# Fitting a nanobody to an anti-sigma factor antagonist

The site on this anti-sigma factor antagonist, from an unclassified Candidatus Omnitrophota bacterium, poses a mixed chemical problem. Its largely helical surface sets greasy side chains beside serines, a glutamine and charged groups, so a binder must cover the former without stranding the latter. Nothing here has been assayed: the structures and all effects on binding are a model's predictions.

Target sequence: MKIQMTNQGDVSVVELEGELDFHSSPELRSRLGELASKQAPKILIDLKKVGYMDSSGIATFVEAFQKTKRYHGRLILADLTPAVRGIFEIAKLESIFEIATDQDEAMNRFAGKN

Starting nanobody: QVQLVESGGGLVQPRGSLRLSCAASGFTFIILLMSWYRQAPGKEREMVSTILILIGQKNYSDSVKGRFTISRDNAKNTVYLHMNSLKPEDTAVYYCNAFGRGPLPWGQGTQVTVSS

Structure prediction before any mutation:
């Protein structure tokens, strides 16, 4: 799994590529944990290049989401692939996480355009 | 208000077994994901096992695969961690985390101690 982290203004952009499972989740958890420890106000996770995600990957996002809410930050998942979106739909997760179609929509939401 | 309660920890000899429970209580609430984590003294908390409740997908860390089994009670918002072939390195405080309609806080944890 590849993890690219950049900043666009006050938005921390995390772009992921590959498969998110128990083997790849520890590095992602560490990187998201670093953002949460700095109280990053806005975290965008781009899933455009994630072709597989299992329950361990989802739990990693849950942990990050819970930490972010504690300091009133905001975490948005964007660009879910059909495979990942399918799991989210079957597991009823799509209404729980804040999900945007792409980075542009996510950026609009961070700017107050809910 | 929904609360998480871990239970079932204790002191056990090597190669022994324990069953941990994680119960969500409070208002009516649908849990969608439950996870077990553990934290040994001086170490970072690590994910041990997860289950997507509605589809039954279960995953395990390599350190516990084949020894631990996550399961759920269909009649309750309760998830179990069945721990077999316990080793001293499994000694930790075990926590559950649950996610559904709104995140739930971490519970207090339950201590598992495997004697050497």
């Amino acid at each position: 799994m590849k993890i690219q982290m950049t900043n666009q203004g006050d938005v921390s952009v995390v772009e992921l590529e590959g498969e998110l499972d128990f083997h790849s989740s520890p590095e992602l958890r560490s990187r998201l944990g670093e953002l949460a420890s700095k109280q990053a106000p806005k975290i965008l996770i781009d899933l455009k290049k994630v072709g597989y995600m299992d329950s361990s990957g989802i739990a990693t996002f849950v942990e990050a989401f819970q930490k972010t809410k504690r300091y009133h930050g905001r975490l948005i998942l964007a660009d879910l692939t059909p495979a990942v979106r399918g799991i989210f739909e079957i597991a009823k997760l799509e209404s729980i996480f804040e999900i945007a179609t792409d980075q542009d929509e996510a950026m609009n939401r961070f700017a107050g355009k809910n | 208000q929904v609360q998480l309660v871990e239970s079932g920890g204790g002191l056990v000899q090597p190669r022994g077994s324990l069953r941990l429970s994680c119960a969500a209580s409070g208002f009516t609430f649908i849990i969608l994901l439950m996870s077990w984590y553990r934290q040994a003294p001086g170490k970072e908390r690590e994910m041990v096992s997860t289950i997507l409740i509605l589809i039954g997908q279960k995953n395990y860390s390599d350190s516990v695969k084949g020894r631990f089994t996550i399961s759920r009670d269909n009649a309750k918002n309760t998830v179990y961690l069945h721990m077999n072939s316990l080793k001293p390195e499994d000694t930790a405080v075990y926590y559950c985390n649950a996610f559904g309609r709104g995140p739930l806080p971490w519970g207090q944890g339950t201590q598992v101690t495997v004697s050497s």

Residues are numbered sequentially along each chain, not by an antibody scheme. Every change is made in the template, the best binder so far.

## 1. N59H

Is the N59H variant a weaker or stronger partner for the target? Much weaker, the prediction suggests. In the binder's CDR2, N59 rests on the target's F22 and hydrogen-bonds to D54 and S55. With histidine, no reliable binding arrangement emerges, perhaps because the ring cannot reproduce those bonds in this setting.

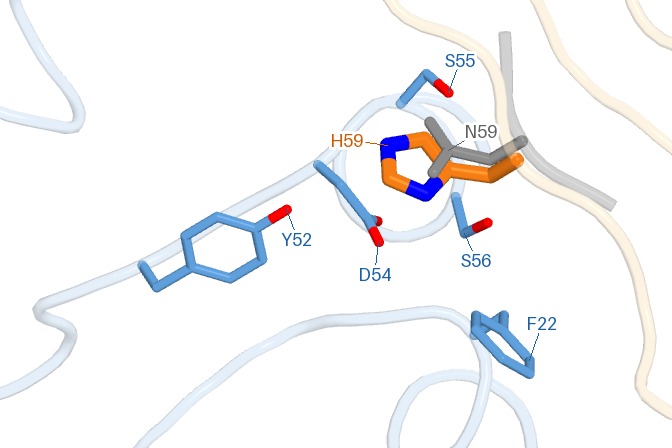
N59H, with the old side chain in gray, the new one in orange, and target residues including F22, D54 and S55 in blue. In every panel, a dashed line is a polar contact in that particular model; the discussion ignores those that don't recur across predictions.

## 2. F99K

After F99K, how well does this binder bind? Far less well, by prediction. F99, in CDR3, lies against the target's V62, F65, L93, I96 and F97. The variant has no convincing placement, and burying a charge in this greasy patch is the likely cost.

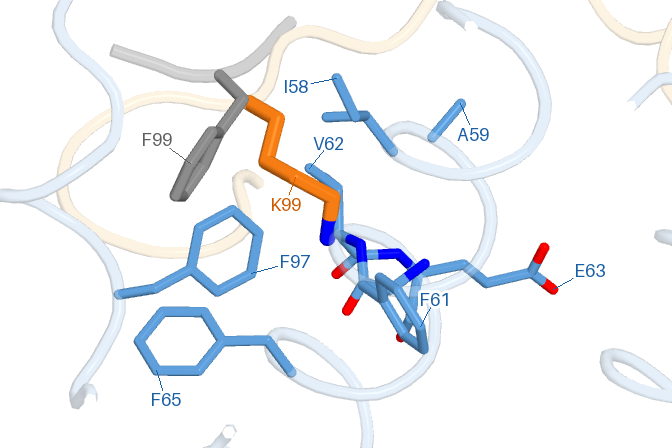
F99K laid onto the template's pose, near target V62, F65 and F97.

## 3. K58I, N59H and F99L

If K58I, N59H and F99L went into the binder, would the complex be more or less stable? Much less stable, as modelled, with no dependable structure. In CDR2, K58 only grazes the target's S55, while the other changes alter the polar contact at D54 and the packing around V62. N59H is harmful alone in this template and could be explanation enough.

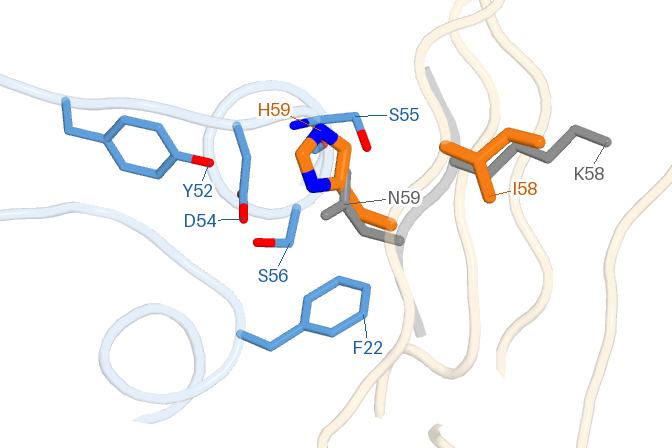
N59H and K58I near target F22, D54 and S55.

## 4. L54M, K58I and F99P

Do L54M, K58I and F99P make a weaker or stronger partner? A far weaker one is predicted, and its position is uncertain. The template's L54, in CDR2, leans on the target's K92, and K58 skims S55. Proline at 99 removes a large hydrophobic group and constrains the CDR3 backbone, making it a plausible but unproven culprit.

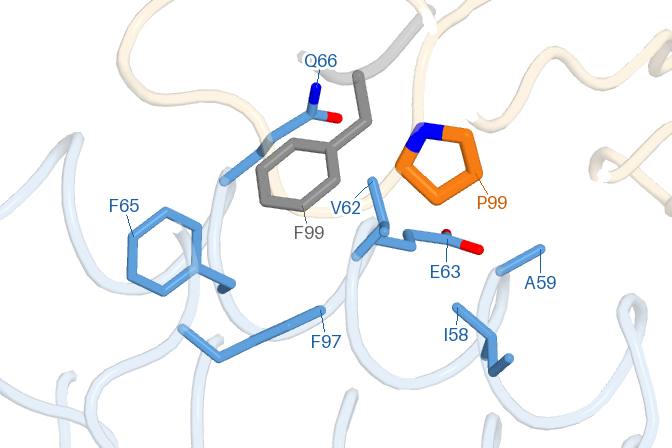
F99P laid onto the template's pose, near target V62, F65 and F97.

## 5. F99L

With F99L alone, how well does the nanobody bind? Far better than before, the model predicts. Leucine keeps contact with the target's V62, I96 and F97 but gives up F65 and L93. The binder's framework W106 now touches and hydrogen-bonds to the target's Q66, while L33 loses V62. A smaller side chain that is still hydrophobic may let the surrounding surface settle more comfortably. This design becomes the template.

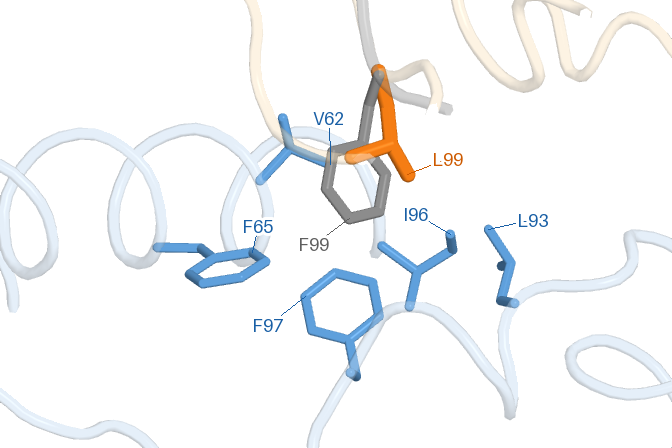
F99L among target V62, F65, L93, I96 and F97.

## 6. L32V, L52G and N59A

Would L32V, L52G and N59A make the complex more or less stable? Much less stable, by computation, with no clear docking arrangement. The template's L32, in CDR1, covers the target's K92, L93 and I96, and L52, in CDR2, covers S55 and I58. Shortening them probably leaves gaps, and alanine cannot supply N59's hydrogen bonds. The share of each change is unknown.

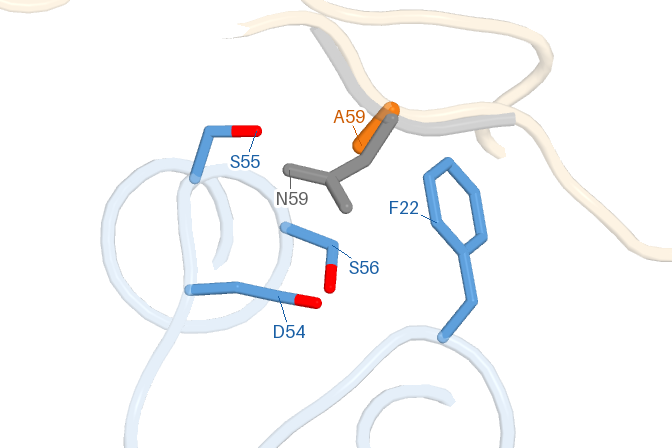
N59A laid onto the template's pose, near target F22, D54 and S55.

## 7. N59H alongside L99

Is N59H a route to a weaker or stronger partner now that the template carries L99? Much weaker again, in the model. N59 still bonds to the target's D54 and S55, and replacing it leaves no trustworthy complex. Leucine in CDR3 apparently does not make up for disturbing this polar contact.

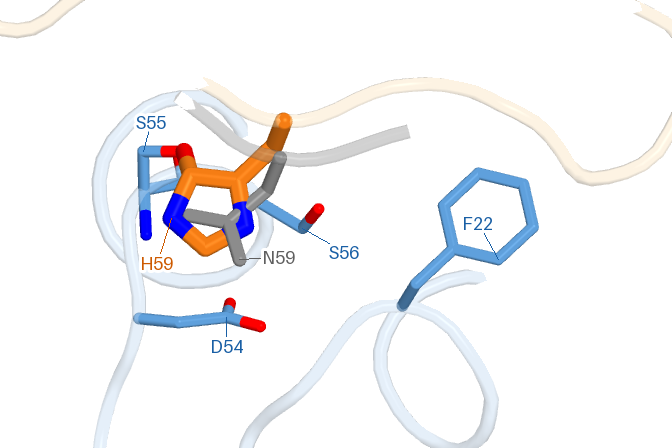
N59H near target F22, D54, S55 and S56.

## 8. T50Q

After T50Q, how well does the binder hold on? Far less well, according to the prediction. T50, in CDR2, touches the target's S55 and hydrogen-bonds to it. The variant cannot be placed with confidence; glutamine's longer reach may carry its polar tip past the serine to a spot with no suitable partner.

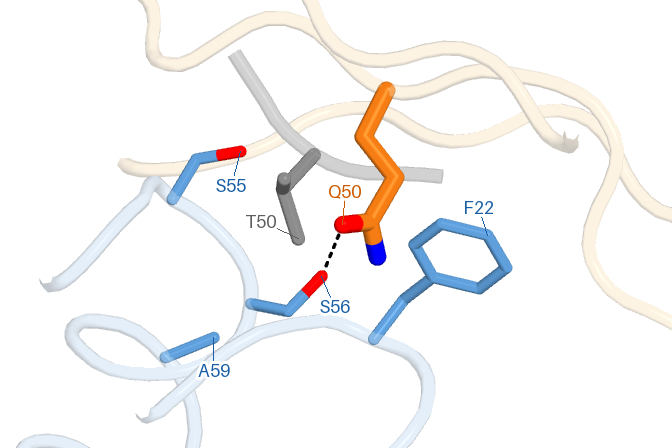
T50Q near target S55, S56 and A59.

## 9. L52Q, G100Y and P103H

If the binder took on L52Q, G100Y and P103H, would the complex gain or lose stability? It is predicted to lose a great deal, and no credible structure results. L52Q puts a polar group where leucine meets the target's I58. In CDR3, G100Y adds bulk where glycine just brushes I96, and P103H removes a rigid residue lying against F65, Q66 and K69. Any of these could be responsible.

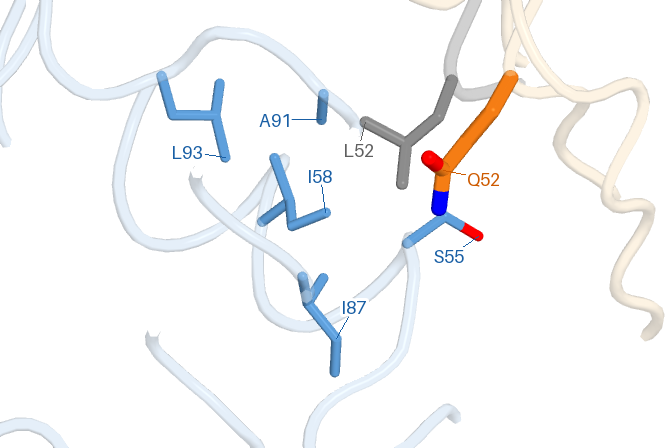
L52Q near target S55, I58 and A91.

## 10. T50Y, N59L and P103Y

Is the variant with T50Y, N59L and P103Y a weaker or stronger partner? Far weaker, the calculation suggests, with its orientation unresolved. The template's hydrogen bonds from T50 and N59 to the target's S55 are disturbed together, and the proline against F65 is lost. Crowding by the tyrosines is possible, but no single cause is isolated.

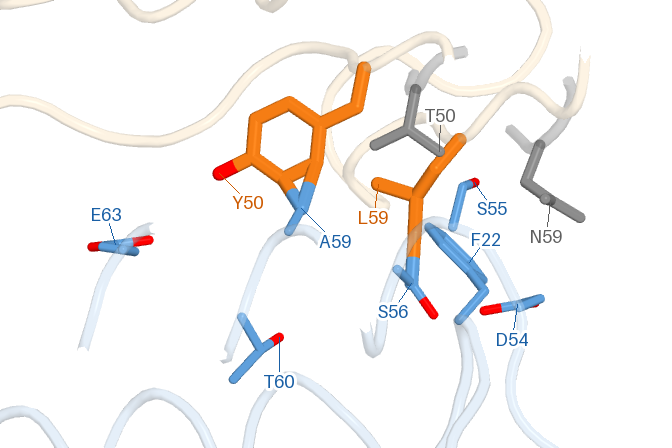
N59L and T50Y near target D54, S55, S56 and A59.

## 11. L33I, T50M and N59H

After L33I, T50M and N59H, how well does this binder bind? Better than before, the model expects, and in a shifted pose. Residue 33, in CDR1, moves from the target's I58 and A59 to L93 and I96. M50 gives up threonine's hydrogen bond but stretches across S55, A59 and V62. H59 leaves F22 and D54, lies against S55, S56 and A59, and hydrogen-bonds to S56.

In the binder's framework, E46 gains a salt bridge to the target's R29, and M47 trades F22 for V62. There are costs: the binder's Y37 loses its bond to E63, L32 loses L93, and R45 approaches the like-charged R70. Histidine, harmful on its own, seems to suit this new arrangement, though no one change can take the credit. All three pass into the template.

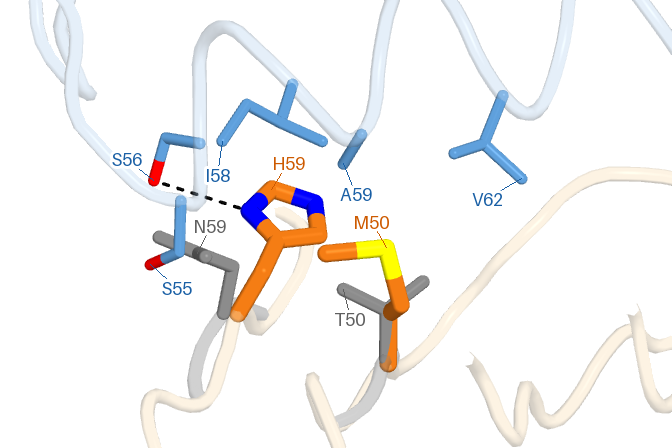
N59H and T50M, with the old binder laid onto the new pose, near target S55, S56, A59 and V62.

## 12. L32Y

Would L32Y leave the complex more or less stable? About equally stable, as computed. Tyrosine keeps leucine's contact with the target's K92 and exchanges I96 for S95, while the binder's M50 picks up I58. This position seems to have room for a ring without profiting from it. The template keeps L32.

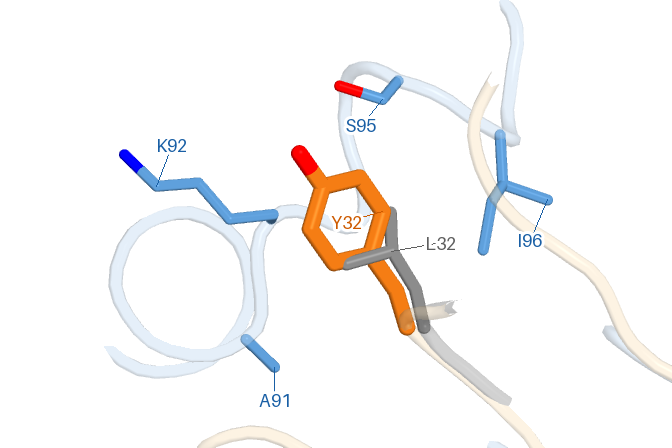
L32Y near target K92, S95 and I96.

## 13. I33Y

Is the I33Y variant a weaker or stronger partner? Much weaker, going by the prediction. Tyrosine abandons the target's L93 and I96 to touch V62 and hydrogen-bond to Q66. The binder's P103 gains F65, but E46 loses its salt bridge, M50 loses S55 and I55 loses I87. The new bond appears to be poor payment for the lost packing and ion pair.

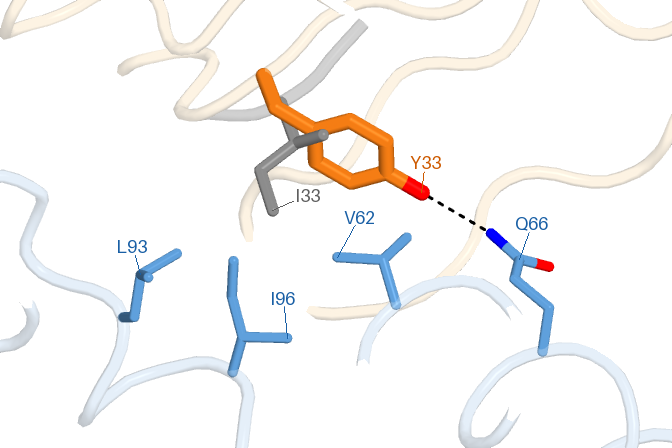
I33Y among target V62, Q66, L93 and I96.

## 14. L52Y, N97Q and G100Y

With L52Y, N97Q and G100Y, how well does the nanobody bind? Far less well, by prediction, and without a well-defined complex. The template's L52 rests on the target's I58; in CDR3, N97 hydrogen-bonds to Q66 and G100 skirts S95 and I96. Every change adds size, so crowding is a reasonable guess, though its source is unclear.

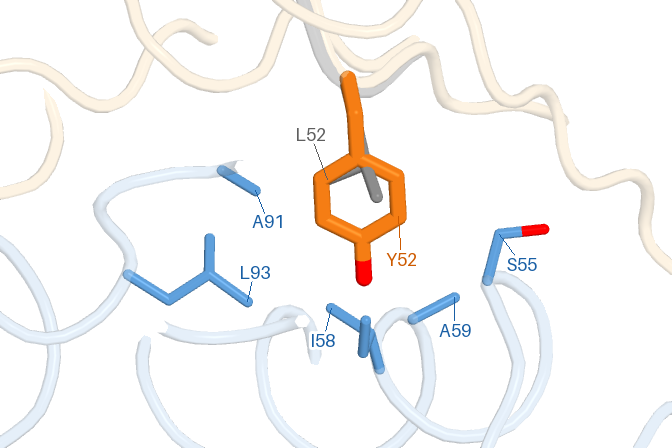
L52Y laid onto the template's pose, near target I58, A91 and L93.

## 15. S35I

If S35I went into the binder, would the complex be more or less stable? About as stable, in the model. In CDR1, isoleucine turns serine's glancing contact with the target's V62 into real packing. The binder's Y37 gains a hydrogen bond to Q66 and I55 reaches A91, but the E46 salt bridge and a backbone hydrogen bond between M47 and the target's E63 disappear. These seem to cancel, and the template keeps S35.

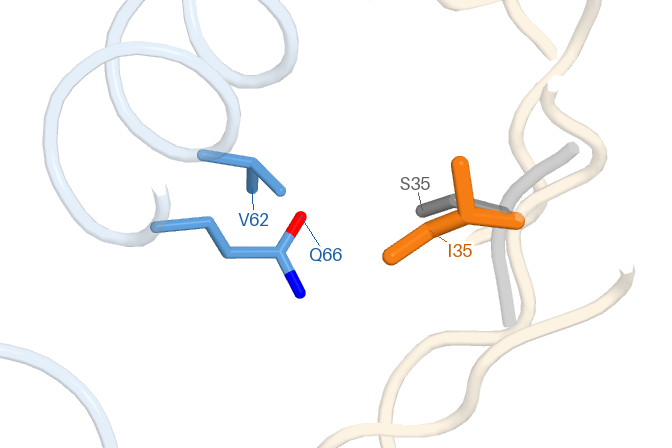
S35I beside target V62 and Q66.

## 16. L52Y

Does L52Y alone give a weaker or stronger partner? A far weaker one is predicted. The binder takes up a different pose, with tyrosine against the target's Q66 and I96 instead of leucine's partner, I58. The ring probably does not fit where leucine sits, and this change could by itself account for design 14.

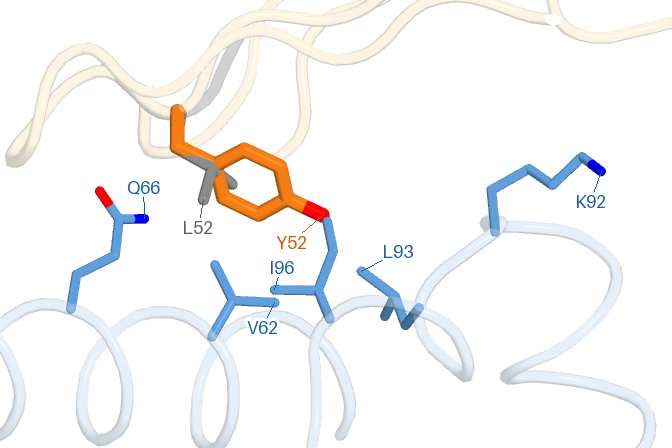
L52Y, with the old binder laid onto the new pose, near target Q66, L93 and I96.

## What the target asks of a binder

The best overall is design 11, carrying L33I, T50M, N59H and F99L. It is predicted to bind far better than the starting nanobody, through a confidently modelled interface.

Its sequence: QVQLVESGGGLVQPRGSLRLSCAASGFTFIILIMSWYRQAPGKEREMVSMILILIGQKHYSDSVKGRFTISRDNAKNTVYLHMNSLKPEDTAVYYCNALGRGPLPWGQGTQVTVSS

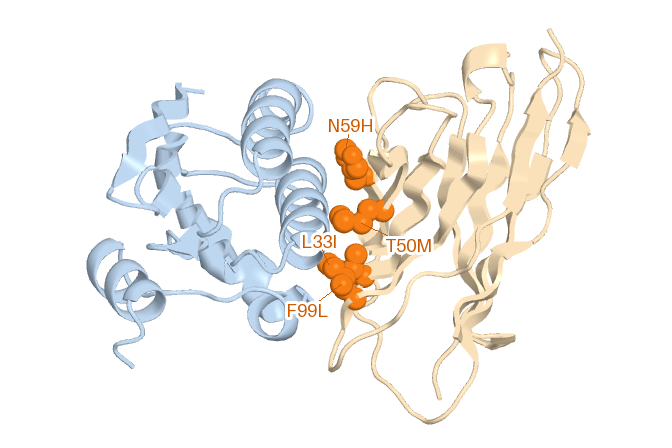
The whole final complex, with the target pale blue, the binder pale orange, and side chains that differ from the start as orange spheres.

The predictions favor medium-sized, nonaromatic hydrophobic side chains at the heart of the interface. The binder's L99 lies on the target's F65, Q66 and I96, I33 on L93 and I96, M50 across S55, A59 and V62, and L52 on I58. The binder's L54 and I55 extend this cover over the target's I87, I90, A91 and K92.

Polar partners complete the fit: binder H59 with target S56, N97 with Q66, and E46 with R29. Histidine at 59 is favored only in the company of I33 and M50; in the earlier templates, asparagine does far better.

The predictions argue against lysine or proline at 99, glutamine at 50 and tyrosine at 33 or 52. Extra bulk at 32 or 35 is tolerated but brings no clear gain. An added contact seems to help only when it does not cost as much elsewhere.